The starting design was a 122-residue nanobody modelled against a RelE/ParE family toxin from a type II toxin-antitoxin system of Shewanella algae. All structures and binding effects described here were computed, and none was measured.

Target sequence: MNMNYSVVWEDDGVSDRLQHIEHLFENAGEAVAVKANNKVSSATDLLSASPYMGVGWSGKGRRLNIPALKISLFYSVDDEMKEVRISRMLHNSIRL

Starting nanobody: QVQLQESGGGLVQAGGSLRLSCAASGNISRYSIMGWYRQAPGKEREFVASITGDGGTDYADSVKGRFTISRDNAKNTVYLQMNSLKPEDTAVYYCAVYQDTDDDDVGPSLYWGQGTQVTVSS

This is the structural model for those sequences.
């Protein structure tokens, strides 16, 4: 598989991801937190290979649901720079 | 573990219509996103349309209003109704399935069909 796009986590996305993982660590333990973080990485690896596999969301933004974690990644695709830019990672009960 | 079979491609005059089908074998989760991509000669594969298990749709700007995606979950089949076709719609059309589950131990997967040729003559 050719990985064509780089994955760039914007500051808010980095913060969202860290908060989610820290919450899991504190409330469910290290093994759960590590597995969740790996699942996020697996999802972004697929986005790197196929940036448009998520759904359209609000204007030009896109969303990818990760059902096992009950979260979504919110991202944009910069075709000129070949980047997938992750702007947020939010629990599915939270609406933007 | 998921195999995809496209059908319905062919040659059509500009302004005409075609309907593509893609049947998936194997288990398709309710969290899956089924969709269509296309690749014209000498160009990169581009997104055309997608549909979620609960019926949410998305379209590339170049096809909005002309193409309609639909899905029959009982048959694990996705359709693309292409109306008002233009020569620039000429491409190989690929079915794709993004599959994820709510199982922590199963990672997401992306499956591709073999493609079906659509040629729109002027």
């Amino acid at each position: 598989m050719n990985m064509n796009y780089s994955v760039v986590w914007e500051d808010d996305g980095v913060s969202d991801r860290l908060q989610h993982i820290e919450h899991l660590f504190e409330n469910a333990g290290e093994a759960v937190a590590v597995k969740a973080n790996n699942k996020v990485s697996s999802a972004t690896d697929l986005l790197s290979a196929s940036p448009y596999m998520g759904v359209g969301w609000s204007g030009k933004g896109r969303r990818l649901n990760i059902p096992a974690l009950k979260i979504s990644l919110f991202y944009s695709v910069d075709d000129e720079m070949k980047e997938v830019r992750i702007s947020r990672m939010l629990h599915n009960s939270i609406r933007l | 573990q998921v195999q995809l079979q496209e059908s319905g491609g062919g040659l059509v005059q500009a302004g005409g219509s075609l309907r593509l089908s893609c049947a998936a074998s194997g288990n398709i989760s309710r969290y899956s996103i089924m969709g269509w991509y296309r690749q014209a000669p000498g160009k990169e594969r581009e997104f055309v349309a997608s549909i979620t298990g609960d019926g949410g749709t998305d379209y590339a700007d170049s096809v909005k209003g002309r193409f309609t995606i639909s899905r029959d979950n009982a048959k694990n089949t996705v359709y693309l109704q292409m109306n008002s076709l233009k020569p620039e719609d000429t491409a190989v059309y690929y079915c794709a399935v993004y599959q994820d589950t709510d199982d922590d131990d199963v990672g997401p997967s992306l499956y591709w069909g073999q493609g079906t040729q659509v040629t729109v003559s002027s």

Residues are numbered sequentially along each chain, without an antibody numbering scheme. The nanobody's CDR3 lay along a target helix, with binder Asp105 and Asp100 forming salt bridges to Lys35 and Lys39, and binder Pro108 resting on Ser42 and Leu46. Binder Tyr98 packed against the target's Leu46, Met53 and Leu64. From CDR1, Tyr31 met target Pro67 and Ile33 covered Gly54 and Val55, while Asp58 in CDR2 paired with target Arg62. The framework also took part, placing Phe47 on target Tyr52 and Glu44 against Lys82.

Each trial made its swaps in the incumbent, the best design up to that point.

## Trial 1: S109T

S109T, in CDR3, weakened the modelled interaction. The serine had only grazed target Leu46, and the threonine variant had no reliable pose. So faint a contact does not explain why an extra methyl group mattered.

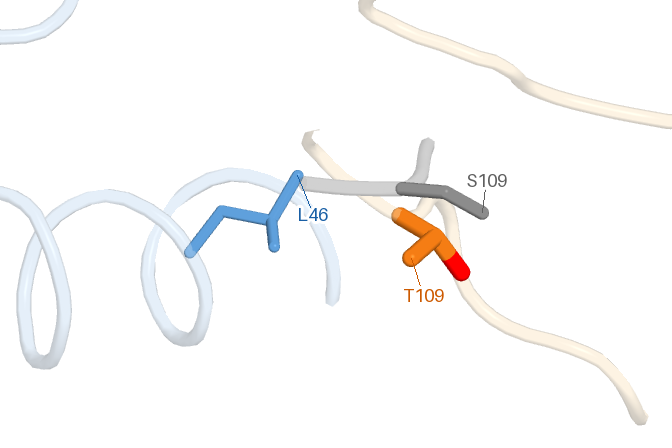
S109T beside target Leu46, with the old side chain gray, the new one orange and target residues blue, as in all close-ups. Throughout, dashed lines are the polar contacts of just the one model drawn; only those that persist from model to model count as bonds in the text.

## Trial 2: D100Y and G107K

The CDR3 pair D100Y and G107K gave a weaker predicted interaction. Binder Asp100 had bridged to target Lys39 and packed on Pro67, while Gly107 had brushed Lys39. The variant could not be placed confidently. Removing an acid and adding a base near a target lysine may have been unfavorable, but the two effects were not separable here.

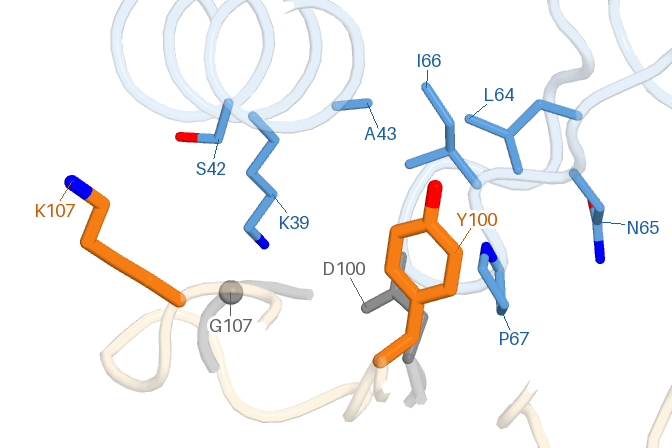
D100Y and G107K with target Lys39, Ser42, Ala43 and Leu64 through Pro67.

## Trial 3: G56R

With G56R in CDR2, the modelled interaction grew stronger. The binder's glycine had made no lasting contact, whereas arginine hydrogen-bonded to the backbone of the target's own Gly56 and packed on Trp57. Its long side chain, tipped with a flat group rich in hydrogen-bond donors, suits an aromatic ring beside exposed backbone. These gains apparently outweighed the like charge of nearby target Arg63, and the variant became the incumbent.

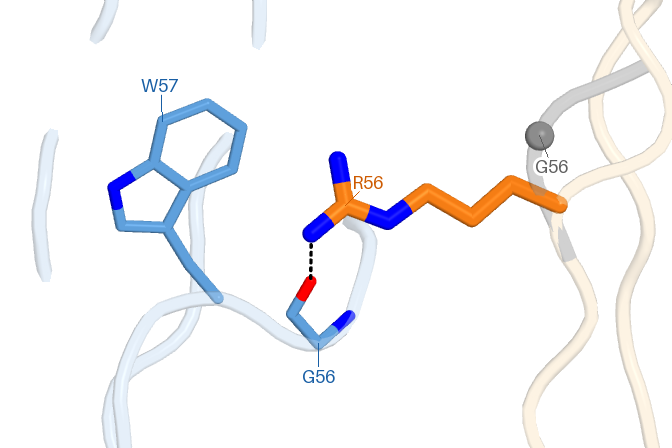
G56R with target Gly56 and Trp57.

## Trial 4: Y98Q

Y98Q, in CDR3, made the predicted interaction much weaker. The tyrosine had packed on target Leu46, Met53 and Leu64 and hydrogen-bonded to the backbone of Asn65. With glutamine, no dependable pose emerged. An amide can still form hydrogen bonds, but it probably could not replace the ring against this hydrophobic patch.

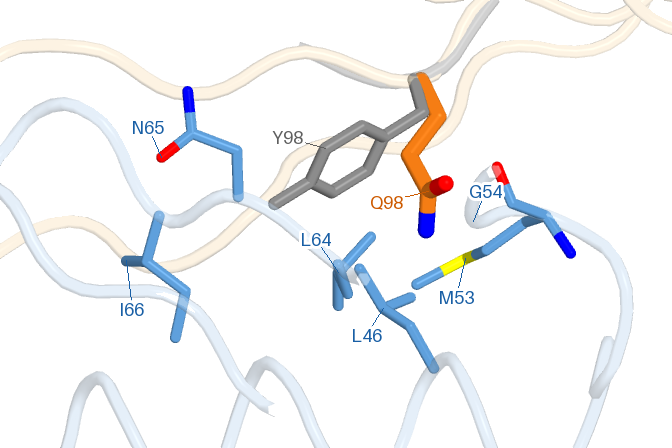
Y98Q, laid onto the earlier design's pose, with target Leu46, Met53, Gly54 and Leu64 through Ile66.

## Trial 5: D104E and P108N

Combining D104E and P108N in CDR3 weakened the modelled interaction sharply. At binder position 104, a glancing contact with target Lys35 gave way to equally faint ones with Lys39 and Ala68. Binder Pro108 had packed on Lys39, Ser42, Ala43 and Leu46; asparagine kept Leu46 and hydrogen-bonded to Ser42. Reduced packing on the helix was a plausible cause, though either swap could have contributed.

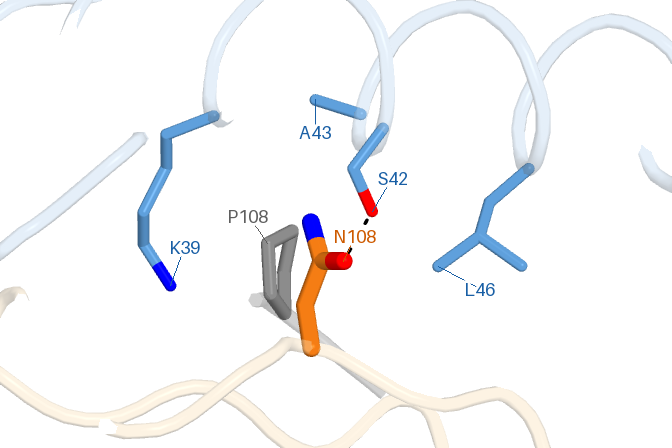
P108N with target Lys39, Ser42, Ala43 and Leu46.

## Trial 6: D100P

The predicted interaction was weaker after D100P. Proline still packed on target Pro67 but gave up the aspartate's salt bridge to Lys39 and hydrogen bond to the Ala68 backbone. A backbone hydrogen bond to Lys39 also passed from binder Val106 to Asp104. Proline restricts the main chain and lacks an amide hydrogen, so the cost may have lain in loop geometry.

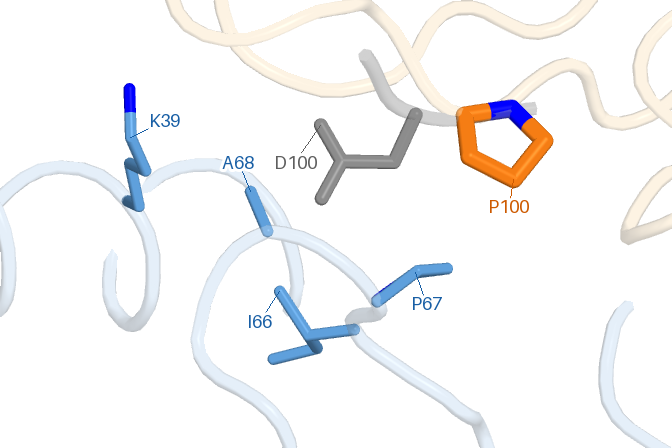
D100P with target Lys39, Ile66, Pro67 and Ala68.

## Trial 7: D100Y

D100Y, this time alone, left the modelled interaction far weaker. The aspartate's contacts with target Lys39, Pro67 and Ala68 gave way to an uncertain pose. Tyrosine was therefore unfavorable without any help from G107K, perhaps because its ring was too bulky for the space between Lys39 and Pro67.

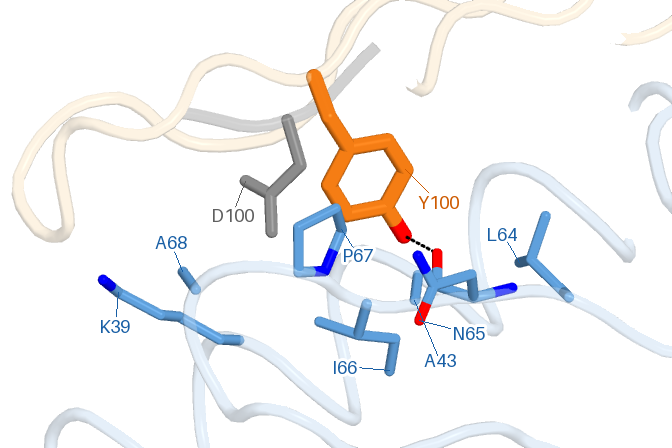
D100Y with target Lys39, Ala43 and Leu64 through Ala68.

## Trial 8: S109D and L110T

A large weakening of the predicted interaction followed S109D and L110T in CDR3. Both original residues had lightly touched target Leu46, and the leucine had also skimmed Ser50 and Met53. The variant found no convincing pose. More polar side chains may have suited this largely hydrophobic edge poorly, but neither swap could be singled out.

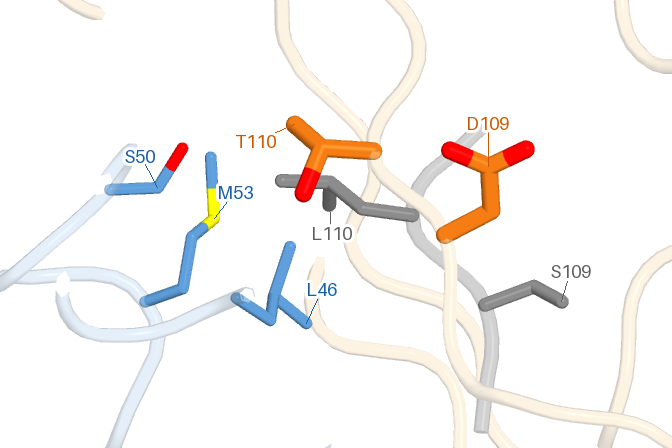
L110T and S109D with target Leu46, Ser50 and Met53.

## Trial 9: P108N

On its own, P108N made the modelled interaction much weaker. Proline had covered target Lys39, Ser42, Ala43 and Leu46, and the asparagine variant could not be positioned with confidence. This swap was thus enough for a large loss without D104E, suggesting that this face of the helix preferred a nonpolar partner.

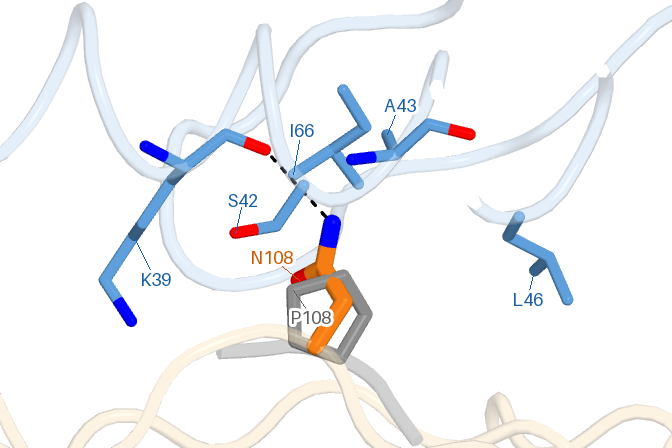
P108N with target Lys39, Ser42, Ala43, Leu46 and Ile66.

## Trial 10: D100S

D100S left the predicted interaction about the same. Serine kept the packing on target Pro67 but lost the bonds to Lys39 and Ala68. Elsewhere, binder Asp104 gained a salt bridge to Lys35 and a backbone hydrogen bond to Lys39, and binder Leu110 settled on Met53. The charge at position 100 seemed dispensable when a small residue let the loop compensate. The incumbent stayed.

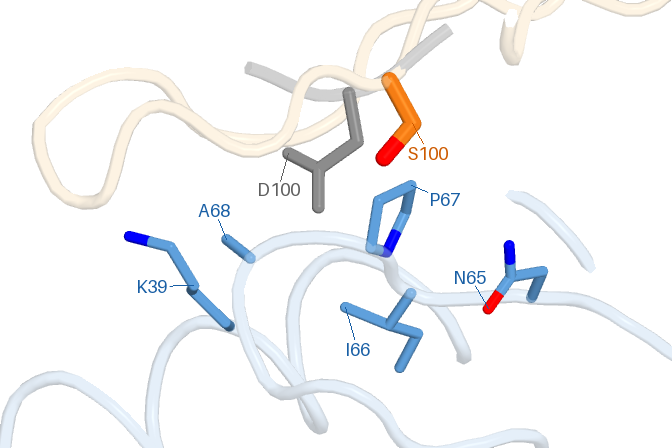
D100S with target Lys39 and Asn65 through Ala68.

## Trial 11: D100A and G107P

Together, D100A and G107P strengthened the modelled interaction. Alanine retained only the packing on target Pro67, and the new proline had no steady target contact. As with D100S, binder Asp104 engaged Lys35 and Lys39, and Leu110 packed on Met53; binder Val106 lost its backbone bond to Lys39. A small residue at 100 and a stiffer backbone at 107 may have favored this arrangement, but neither swap was tested alone. Both were carried forward.

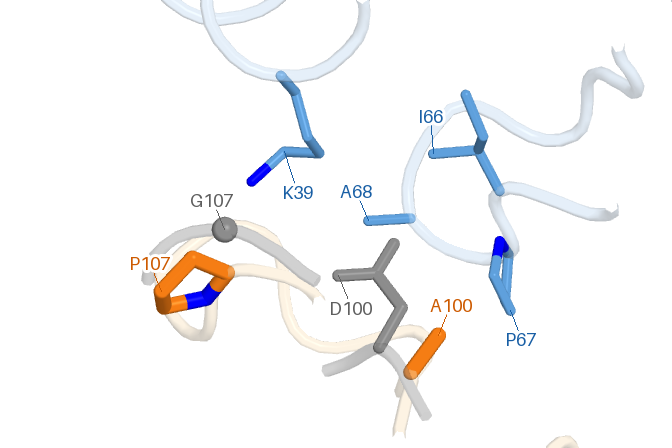
D100A and G107P with target Lys39, Ile66, Pro67 and Ala68.

## Trial 12: R56S

R56S weakened the predicted interaction. Binder Arg56 had bonded to the backbone of target Gly56 and lain on Trp57, while serine made no persistent contact. Its hydroxyl can donate a hydrogen bond, but the side chain was presumably too short to reach.

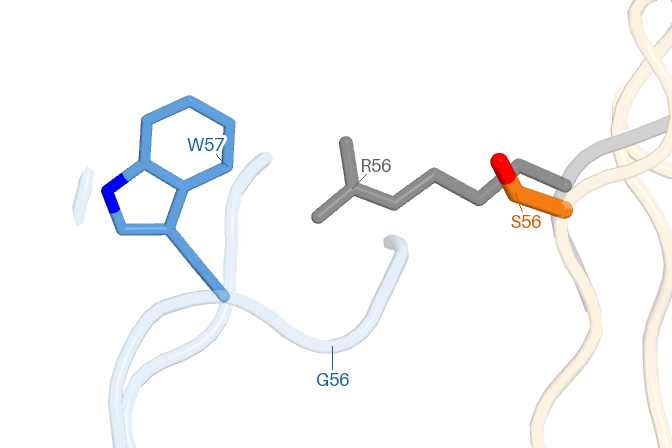
R56S with target Gly56 and Trp57.

## Trial 13: P108M

The modelled interaction became stronger with P108M. In the incumbent, binder Pro108 packed only on target Leu46. Methionine instead lay across Lys39, Ser42 and Ala43 and reached Ile66, although binder Leu110 lost its packing on Met53. A long, flexible, nonpolar side chain probably filled the space between helix and strand better than proline or asparagine had. This variant took over as the incumbent.

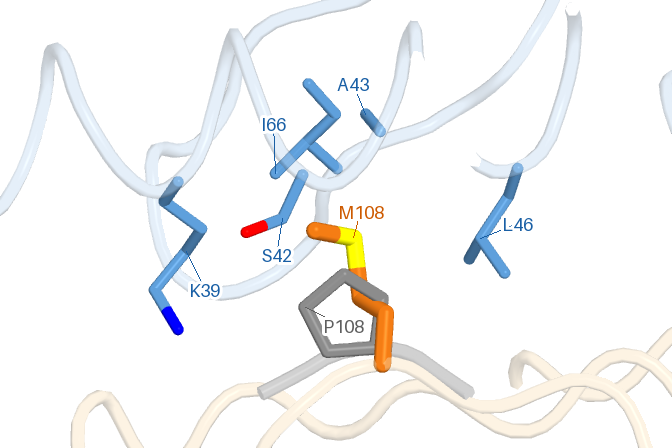
P108M with target Lys39, Ser42, Ala43, Leu46 and Ile66.

## Trial 14: R56G

Restoring the original glycine with R56G made the predicted interaction far weaker. Arginine had been hydrogen-bonding to the backbone of target Gly56 and Trp57 and packing on the latter, and glycine replaced none of this. Binder Tyr37 also lost a hydrogen bond to Ser50. New packing by binder Thr52 on Val55 and Leu110 on Met53 evidently did not compensate.

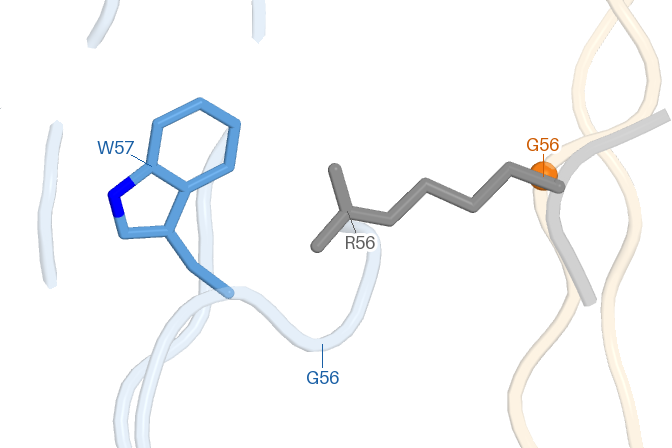
R56G with target Gly56 and Trp57.

## Trial 15: I33L and D58R

I33L in CDR1, paired with D58R in CDR2, greatly weakened the modelled interaction. The isoleucine had packed on target Gly54 and Val55, and the aspartate had formed a salt bridge with Arg62. No trustworthy pose remained. Facing Arg62 with another arginine was a likely liability, although leucine's different branching may also have mattered.

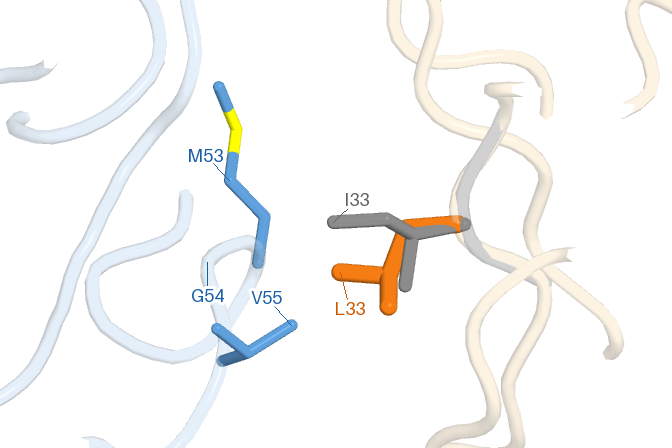
I33L, laid onto the earlier design's pose, with target Met53, Gly54 and Val55.

## Trial 16: R56F and Y98W

After R56F and Y98W, the predicted interaction was much weaker. Phenylalanine packed on target Val55 but lost arginine's contacts with Gly56 and Trp57. Tryptophan kept Met53 and Leu64 while giving up Leu46 and the hydrogen bond to Asn65, and binder Ile33 came off Val55. Both positions lost hydrogen bonds to the target's backbone, so the cost could not be assigned to one.

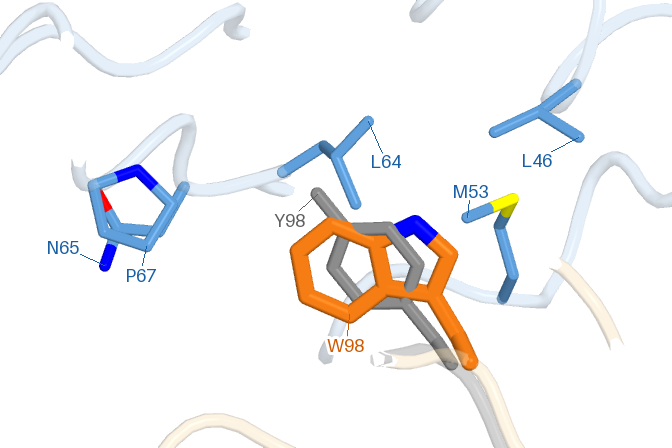
Y98W with target Leu46, Met53, Leu64, Asn65 and Pro67.

## Trial 17: D103L

D103L, in CDR3, produced a far weaker modelled interaction. The aspartate had made only a passing contact with target Ala68, and the leucine variant had no reliable pose. The contacts do not account for such a loss, though the aspartate may have helped to shape the loop.

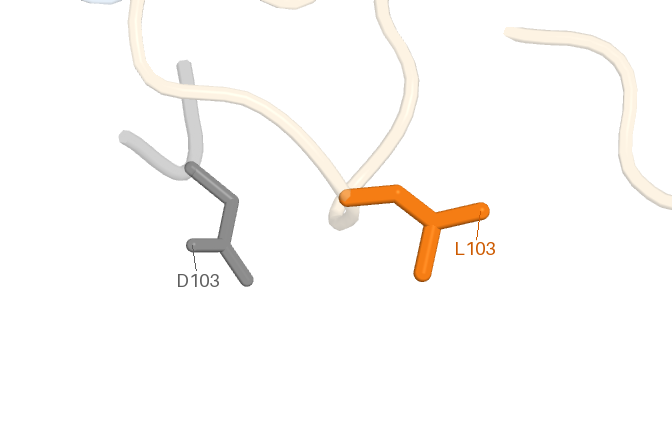
D103L, laid onto the earlier design's pose, with no target residue close enough to be drawn.

## What the target wants

The best design came from trial 13 and carried G56R, D100A, G107P and P108M. Its modelled interaction was much stronger than that of the starting design, and its interface was predicted with confidence.

Final nanobody: QVQLQESGGGLVQAGGSLRLSCAASGNISRYSIMGWYRQAPGKEREFVASITGDGRTDYADSVKGRFTISRDNAKNTVYLQMNSLKPEDTAVYYCAVYQATDDDDVPMSLYWGQGTQVTVSS

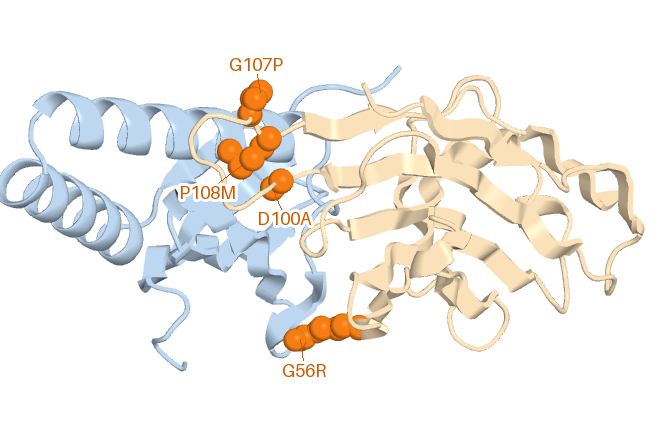
The whole final complex, with the target pale blue, the binder pale orange and side chains that differ from the start as orange spheres.

The predictions favored tyrosine at binder position 98, covering target Leu46, Met53 and Leu64 while bonding to the Asn65 backbone. They favored arginine at 56, reaching target Gly56 and Trp57, and nonpolar methionine at 108, between the helix and target Ile66. Position 100 tolerated a small side chain against target Pro67, with alanine doing best in combination with binder Pro107.

Around these, the final model kept binder acids facing target bases: Asp104 and Asp105 at Lys35, Asp58 at Arg62, and Glu44 at Lys82. Binder Tyr31, Ile33 and Phe47 supplied further packing, though none of these supporting residues was tested alone.

The predictions argued against glycine or serine at binder position 56, glutamine at 98, tyrosine or proline at 100, and asparagine at 108. They also disfavored leucine at 103 and threonine at 109, even though the original residues there hardly met the target.